# Nanobody design against a transcription elongation factor

The target is a transcription elongation factor from a Candidatus Bathyarchaeota archaeon.

Target sequence: MEGMGRRRRRKTVKRVVRILPKVFPCIICGRRSVSVNIDKNRGVATVICSSCGARGEVEVKPYMTIVDAYGAWTDLVYSGKLNIEGVGRI

Starting nanobody, numbered sequentially along the chain: QVQLQESGGGLVQAGGSLRLSCAASGNIDSILYSGWYRQAPGKEREFVAGIIRKFTYYADSVKGRFTISRDNAKNTVYLQMNSLKPEDTAVYYCAALDLRLLEMYWGQGTQVTVSS

Co-folded model of the target and the binder:
């Protein structure tokens, strides 16, 4: 029974490692390769497609998740309130 | 589950026009983004046009020639293609994104062939 170390290791490391960021569909190229990174200290999210290079930043509120930031980005892009970098490079 | 069915493809002379339709059915309540993509033989699939709510965006190669629109009563998205060129020849795919589930749904594709 190899359980003696698991409590200390569970407390410090293992649970954090199992949380993976979500990868999103790209509304530009159609591939599932968009990552979203929220910097809560700056109140912004960075949205980047690793396949076609489309990217942007969107302002986020403290309660917003990465899914909320993704939705806000897509809405702002198509409403003309946010420029898209990388569009047309594919 | 969302099903998409394209129609309206075919053979047309250069300079001509076609209108593609994409009818959506199933659990469509959360579908806000719809788009058109195309794939020519030997090439990767590329974005053509997209619509979210009433806002639209176009690839540079089709701006001024293609128009995307949506009829919410019919759950149908259209692509009006004018001034067609041989380089527009491709299989055209309709796509829809469910923002709540983060799932992209694809149609089967419709062939557009533009002859000289």
């Amino acid at each position: 029974m190899e359980g003696m170390g698991r409590r200390r290791r569970r407390k410090t490391v293992k649970r954090v490692v199992r949380i993976l960021p979500k990868v999103f569909p790209c509304i530009i190229c159609g591939r599932r390769s968009v990552s979203v990174n929220i910097d809560k200290n700056r109140g912004v999210a960075t949205v980047i497609c690793s396949s076609c290079g489309a990217r942007g930043e969107v302002e986020v509120k403290p309660y917003m998740t990465i899914v909320d930031a993704y939705g806000a980005w897509t809405d702002l892009v198509y409403s003309g309130k946010l420029n898209i970098e990388g569009v047309g490079r594919i | 589950q969302v099903q998409l069915q394209e129609s309206g493809g075919g053979l047309v002379q250069a300079g001509g026009s076609l209108r593609l339709s994409c009818a959506a059915s199933g659990n469509i309540d959360s579908i806000l983004y719809s788009g058109w993509y195309r794939q020519a033989p030997g090439k990767e699939r590329e974005f053509v046009a997209g619509i979210i709510r009433k806002f639209t965006y176009y690839a540079d190669s089709v701006k001024g020639r293609f128009t995307i629109s949506r009829d919410n009563a019919k759950n149908t998205v259209y692509l009006q293609m004018n001034s067609l060129k041989p380089e527009d020849t491709a299989v055209y795919y309709c796509a829809a994104l469910d923002l709540r589930l983060l799932e992209m749904y694809w149609g089967q594709g419709t062939q557009v062939t533009v002859s000289s």

All structures and outcomes here are computed predictions, and none has been measured.

## Design 1: R53N

The R53N mutation is predicted to compromise affinity for the target. In the parent, the best design so far, R53 of CDR2 forms a salt bridge with target D75. Asparagine is shorter and neutral, so losing that charge pair is the likely cost, although the new complex is too uncertain to inspect.

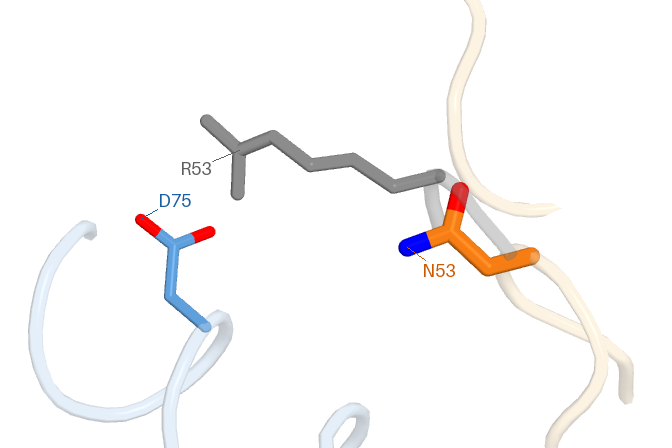
R53N beside target D75, with the old side chain in gray, the new one in orange and the target in blue. These views use one predicted model apiece and draw its polar contacts as dashes; the text follows the consensus of the predictions, so the two can differ.

## Design 2: M104A

The predicted binding call for M104A is a loss. M104, in CDR3, lies against target P25, a good nonpolar partner for methionine. Alanine probably cannot fill the same space, but the variant has no reliable placement to confirm this. Methionine stays.

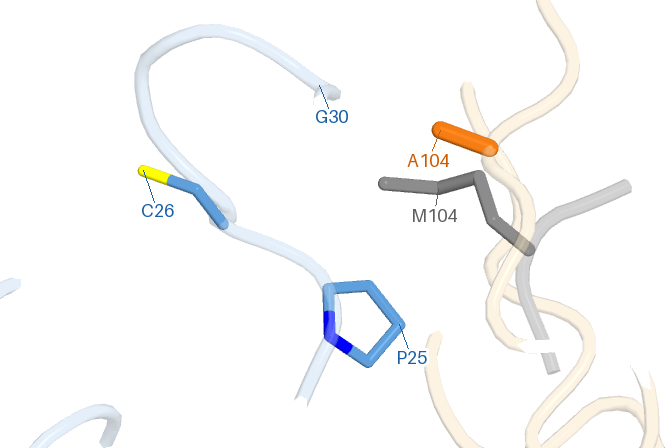
M104A with target P25, C26 and G30.

## Design 3: I52H and F55Y

I52H and F55Y together bring a large predicted gain in complex formation. Both sit in CDR2. I52 offers only nonpolar contact to target T74 and Y78, whereas histidine keeps that contact and adds hydrogen bonds to T74 and D75 on the same helix. Binder Y55 rests against target Y78 and S79 as the phenylalanine does, and binder R53 now also lies against target D75.

The new hydrogen bonds are an attractive explanation, but neither change is tested alone, so the credit belongs to the pair. This design becomes the parent.

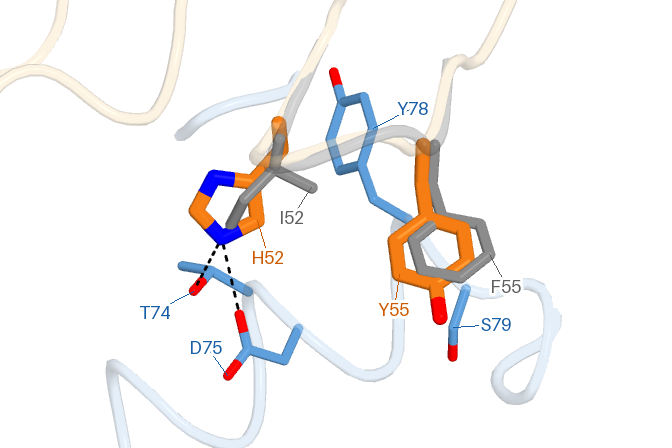
I52H and F55Y with target T74, D75, Y78 and S79.

## Design 4: Y57T

The Y57T mutation leaves predicted affinity about where it is. The parent's Y57, in CDR2, touches target I28 and Y78. Threonine keeps Y78 and exchanges I28 for target V87, apparently an even trade. The ring looks dispensable, though the change is not kept.

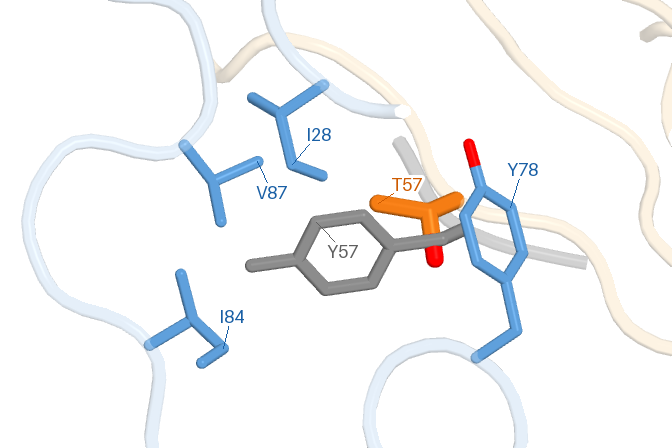
Y57T with target I28, Y78, I84 and V87.

## Design 5: Y33G

For Y33G, the computed binding call is a large loss. Y33, in CDR1, hydrogen-bonds to the backbone of target I27 and leans on target I27 and Y78. Glycine only grazes Y78.

The effect spreads: binder H52 lets go of target T74, and framework Y37 loses target G30 while gaining a hydrogen bond to the target's I27 backbone. Removing the side chain probably leaves a gap that unsettles its neighbours. The parent is unchanged.

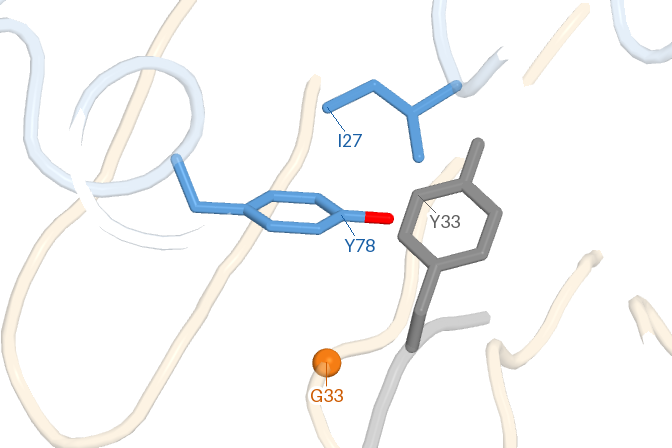
Y33G with target I27 and Y78.

## Design 6: Y57V

The modelled consequence of Y57V for complex formation is a gain. Valine gives up the tyrosine's contact with target I28 and retains target Y78. A compact, wholly nonpolar side chain may suit this spot better than the hydroxyl-bearing tyrosine or threonine, though the contacts alone do not explain the improvement. V57 is carried forward.

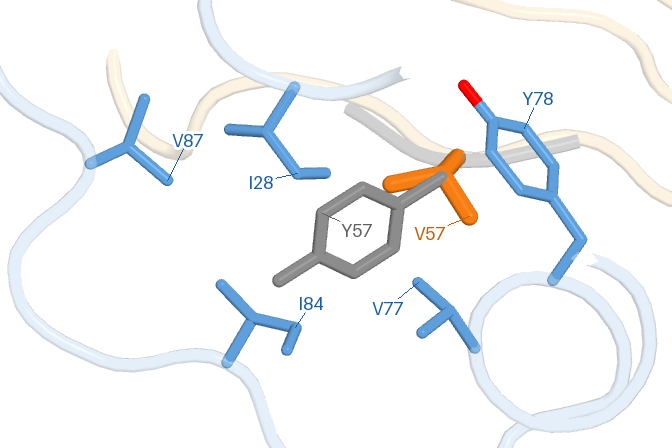
Y57V with target I28, V77, Y78, I84 and V87.

## Design 7: R53N

On the updated parent, R53N again weakens predicted affinity. Arginine lies against target D75 and pairs with its charge, while asparagine finds no lasting partner. Binder H52 also loses its hold on target T74, and the hydrogen bond from binder Y37 moves from the backbone of target I28 to that of I27. In this pose, the salt bridge seems to help seat CDR2 on the helix, and R53 stays.

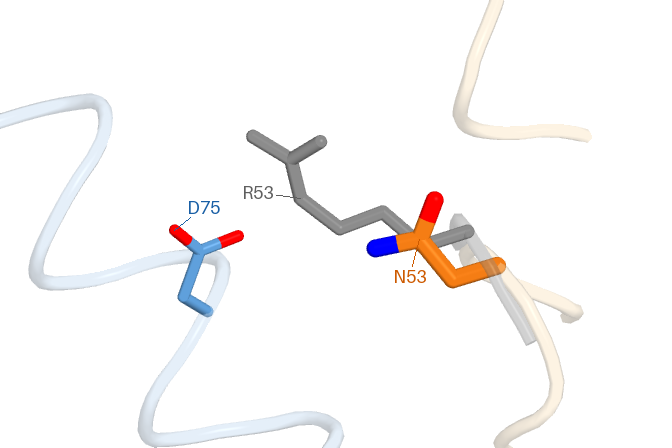
R53N with target D75.

## Design 8: G50Y

The binding prediction for G50Y is a large loss. G50, in CDR2, only brushes target Y78, and with tyrosine there the complex cannot be modelled with confidence. There may be no room for a ring, or the nanobody may need glycine for its local shape. The change is dropped.

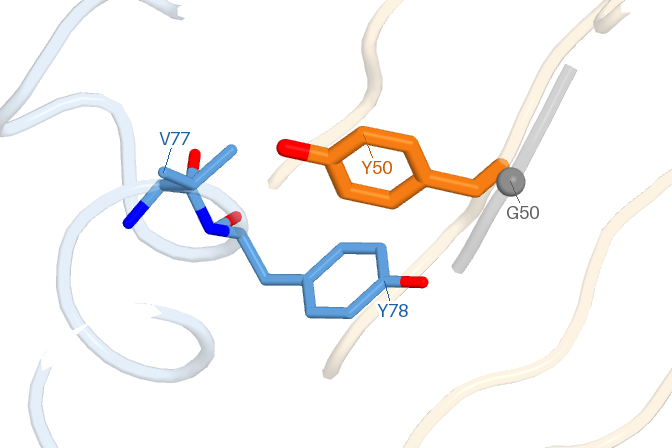
G50Y with target V77 and Y78.

## Design 9: Y33E

Y33E carries a large predicted cost for complex formation. Glutamate keeps contact with target Y78 and hydrogen-bonds to target T74, but it gives up the tyrosine's grip on target I27 and puts a negative charge near target D75.

The pose shifts, with binder Y37 leaving target I28, C29 and G30 for I27, and binder H52 settling against D75. Repulsion between the carboxylates is a plausible cause of the loss. The parent stands.

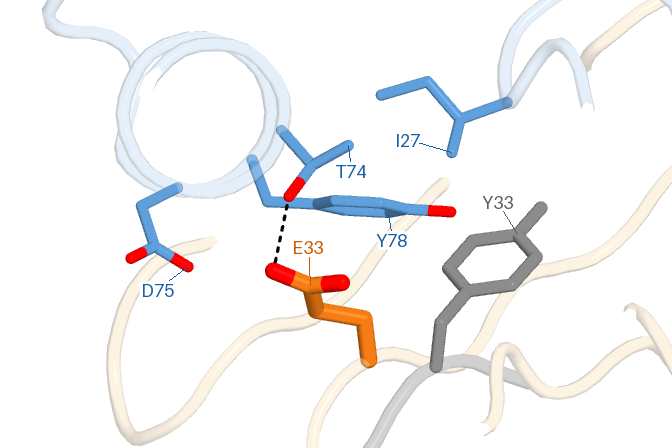
Y33E with target I27, T74, D75 and Y78.

## Design 10: L97V and L101Q

The L97V and L101Q mutations are predicted to compromise affinity severely. Within CDR3, L97 lies against target P25 and Y70, while L101 has no consistent contact. The variant gives no trustworthy pose. Shortening L97 is the more obvious suspect, but L101 could matter to the loop's shape, and the effects cannot be separated. Both leucines stay.

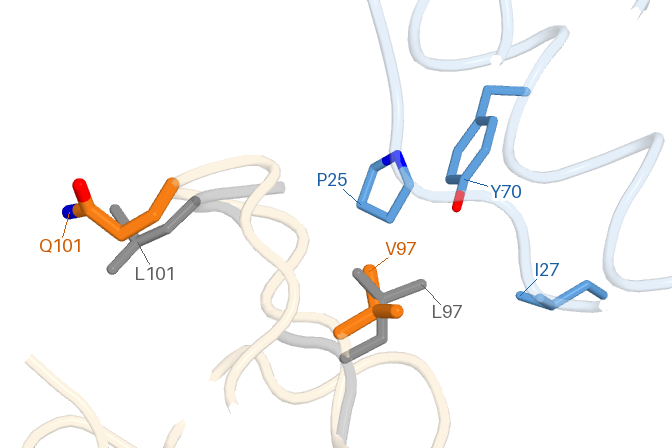
L97V and L101Q with target P25, I27 and Y70.

## Design 11: L102F

The predicted binding call for L102F is essentially no change. Either side chain at this CDR3 position covers the hydrophobic patch of target F24, V67 and Y70, and the binder's backbone hydrogen bond to target R32 persists. The larger ring finds no new partner, and binder L97 loses contact with Y70. The parent keeps leucine.

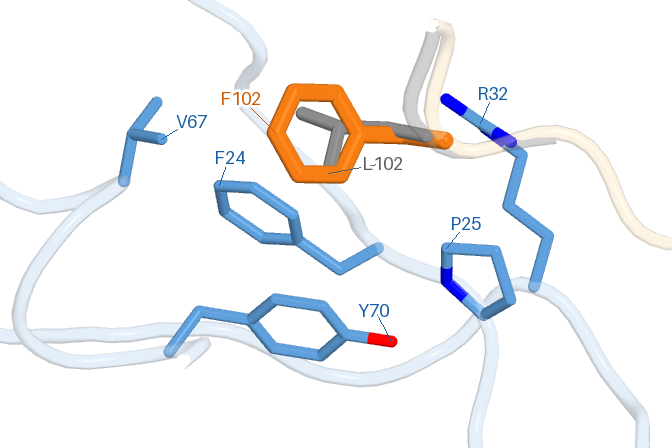
L102F with target F24, P25, R32, V67 and Y70.

## Design 12: H52D and Y55V

For H52D with Y55V, the computed effect on complex formation is a large loss. In the parent, H52 hydrogen-bonds to target T74 and D75 and touches Y78, while binder Y55 covers target Y78 and S79. The variant cannot be placed reliably. Aspartate may be repelled by D75, and valine offers less surface than tyrosine, so either or both could be responsible. Neither is kept.

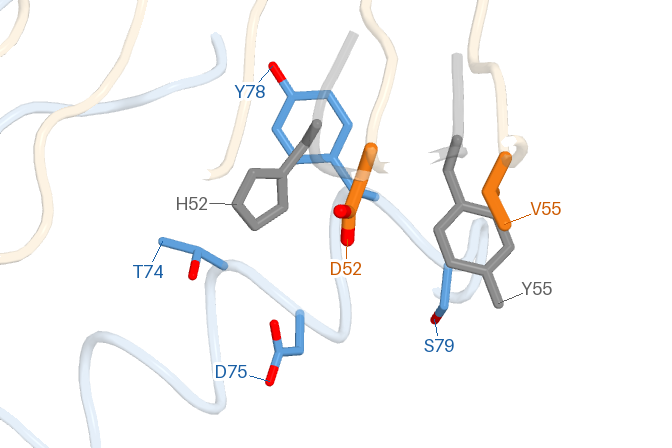
H52D and Y55V with target T74, D75, Y78 and S79.

## Design 13: Y33R

The Y33R mutation boosts predicted affinity for the target. Arginine keeps contact with target Y78 but surrenders the tyrosine's interactions with target I27. The pose shifts and other binder residues take over: Y37 leaves target I28, C29 and G30 to lie against I27 and hydrogen-bond to its backbone, and L97 reaches I27 too.

Y37 makes the same move with Y33E, so that alone is unlikely to explain the gain. Taken together, the variants suggest that position 33 needs a substantial side chain beside Y78, with positive charge better suited than negative near target D75. This design becomes the parent.

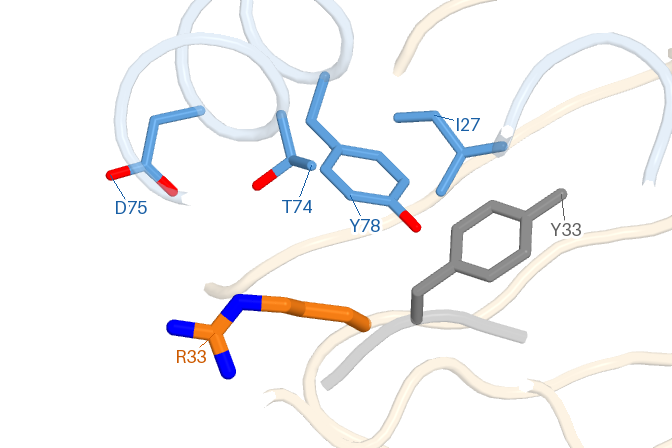
Y33R with target I27, T74, D75 and Y78.

## Design 14: V57L

For V57L, the modelled binding call is about even. Leucine trades valine's contact with target Y78 for target V77, V87 and G88. Binder F47 picks up target V87, and binder Y55 picks up target Y78 and R89, while binder L97 loses target T74. The wider footprint brings no clear benefit, so valine stays.

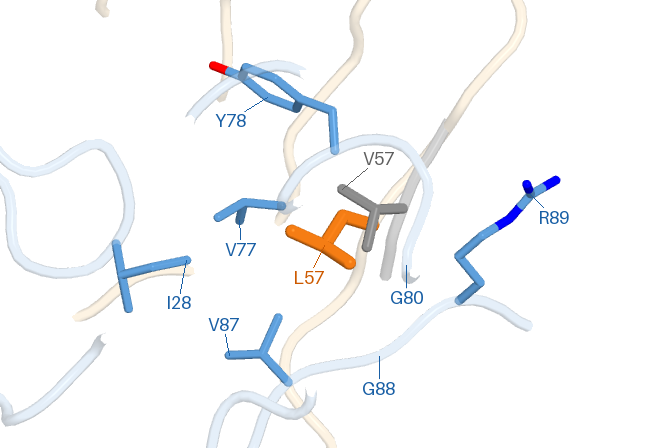
V57L with target I28, V77, Y78, G80, V87, G88 and R89.

## Design 15: R53K

R53K makes little difference to predicted complex formation. In the shifted pose, R53 no longer holds a steady contact with the target, and lysine makes none either. Since both are positive, this does not tell us whether the charge is now dispensable. Arginine is retained.

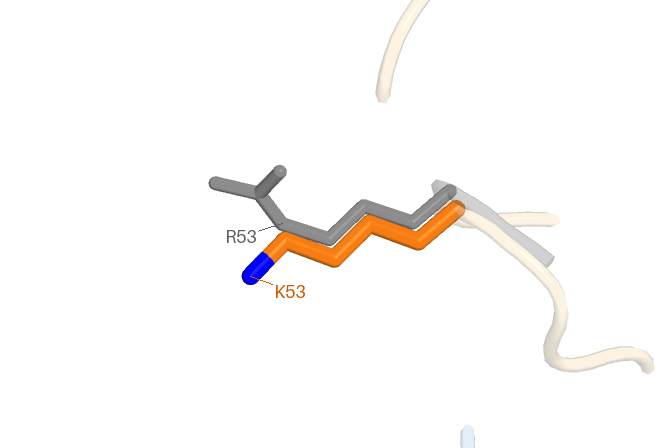
R53K, with no target residue near enough to be drawn.

## Design 16: Y58F

The Y58F mutation is expected to spare affinity for the target. Y58, in CDR2, has no persistent contact, and phenylalanine only skims target V87 and I90. Elsewhere, binder R33 gains a salt bridge to target D75 and binder M104 loses target I27, shifts that may offset each other. The change is not adopted.

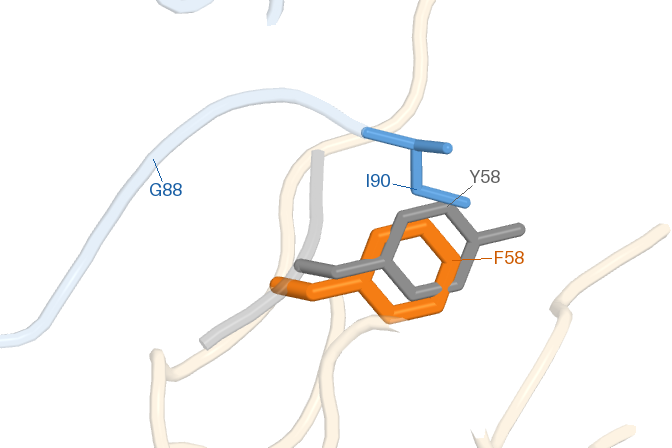
Y58F with target G88 and I90.

## Design 17: L102P

The computed binding call for L102P is no real change. Proline keeps target F24 and Y70 and the backbone hydrogen bond to target R32, but no longer reaches V67. Binder L97 also loses target P25. In possible compensation, binder F47 meets target V87, and binder Y58 and D60 form main-chain hydrogen bonds with target G88 and G86, respectively. Leucine stays.

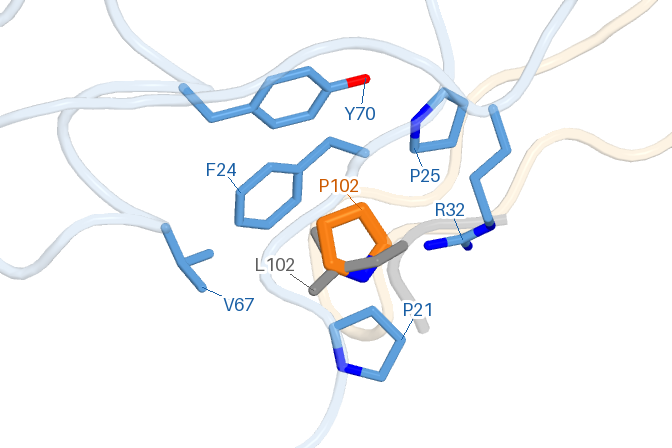
L102P with target P21, F24, P25, R32, V67 and Y70.

## What the target wants from a binder

The best overall is design 13, which carries Y33R, I52H, F55Y and Y57V. It is predicted to bind far better than the starting nanobody, with a confidently modelled interface.

Final sequence: QVQLQESGGGLVQAGGSLRLSCAASGNIDSILRSGWYRQAPGKEREFVAGIHRKYTVYADSVKGRFTISRDNAKNTVYLQMNSLKPEDTAVYYCAALDLRLLEMYWGQGTQVTVSS

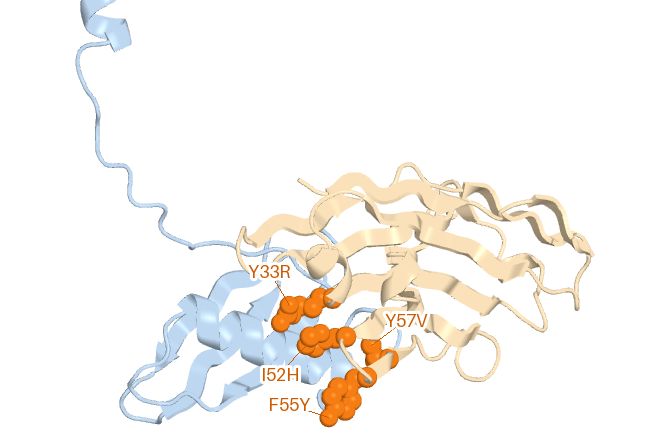
The whole final complex, with the target in pale blue, the binder in pale orange and side chains that differ from the start as orange spheres.

The predictions favor a binder that surrounds target Y78 and S79 with CDR1 and CDR2. That means arginine at 33, histidine at 52 paired with tyrosine at 55, and an aliphatic residue, valine or leucine, at 57. Arginine at 53 beats asparagine while it pairs with target D75, and lysine serves equally well once the pose shifts.

In CDR3, they favor nonpolar side chains: L97, L99, L102 and M104 cover the surface around target F24, P25, I27, V67 and Y70. Position 102 also accepts phenylalanine or proline, both of which preserve its backbone bond to target R32. Framework Y37, F47 and W106 meet the target loop from I27 to G30, while binder E44 and E103 pair with target R31 and R32, though these positions, like 99, are untested.

The predictions argue against glycine or glutamate at 33, a bulky ring at 50 and alanine at 104, and against the combinations H52D with Y55V and L97V with L101Q. Extending the interface toward target G86 through I90 brings no clear predicted gain.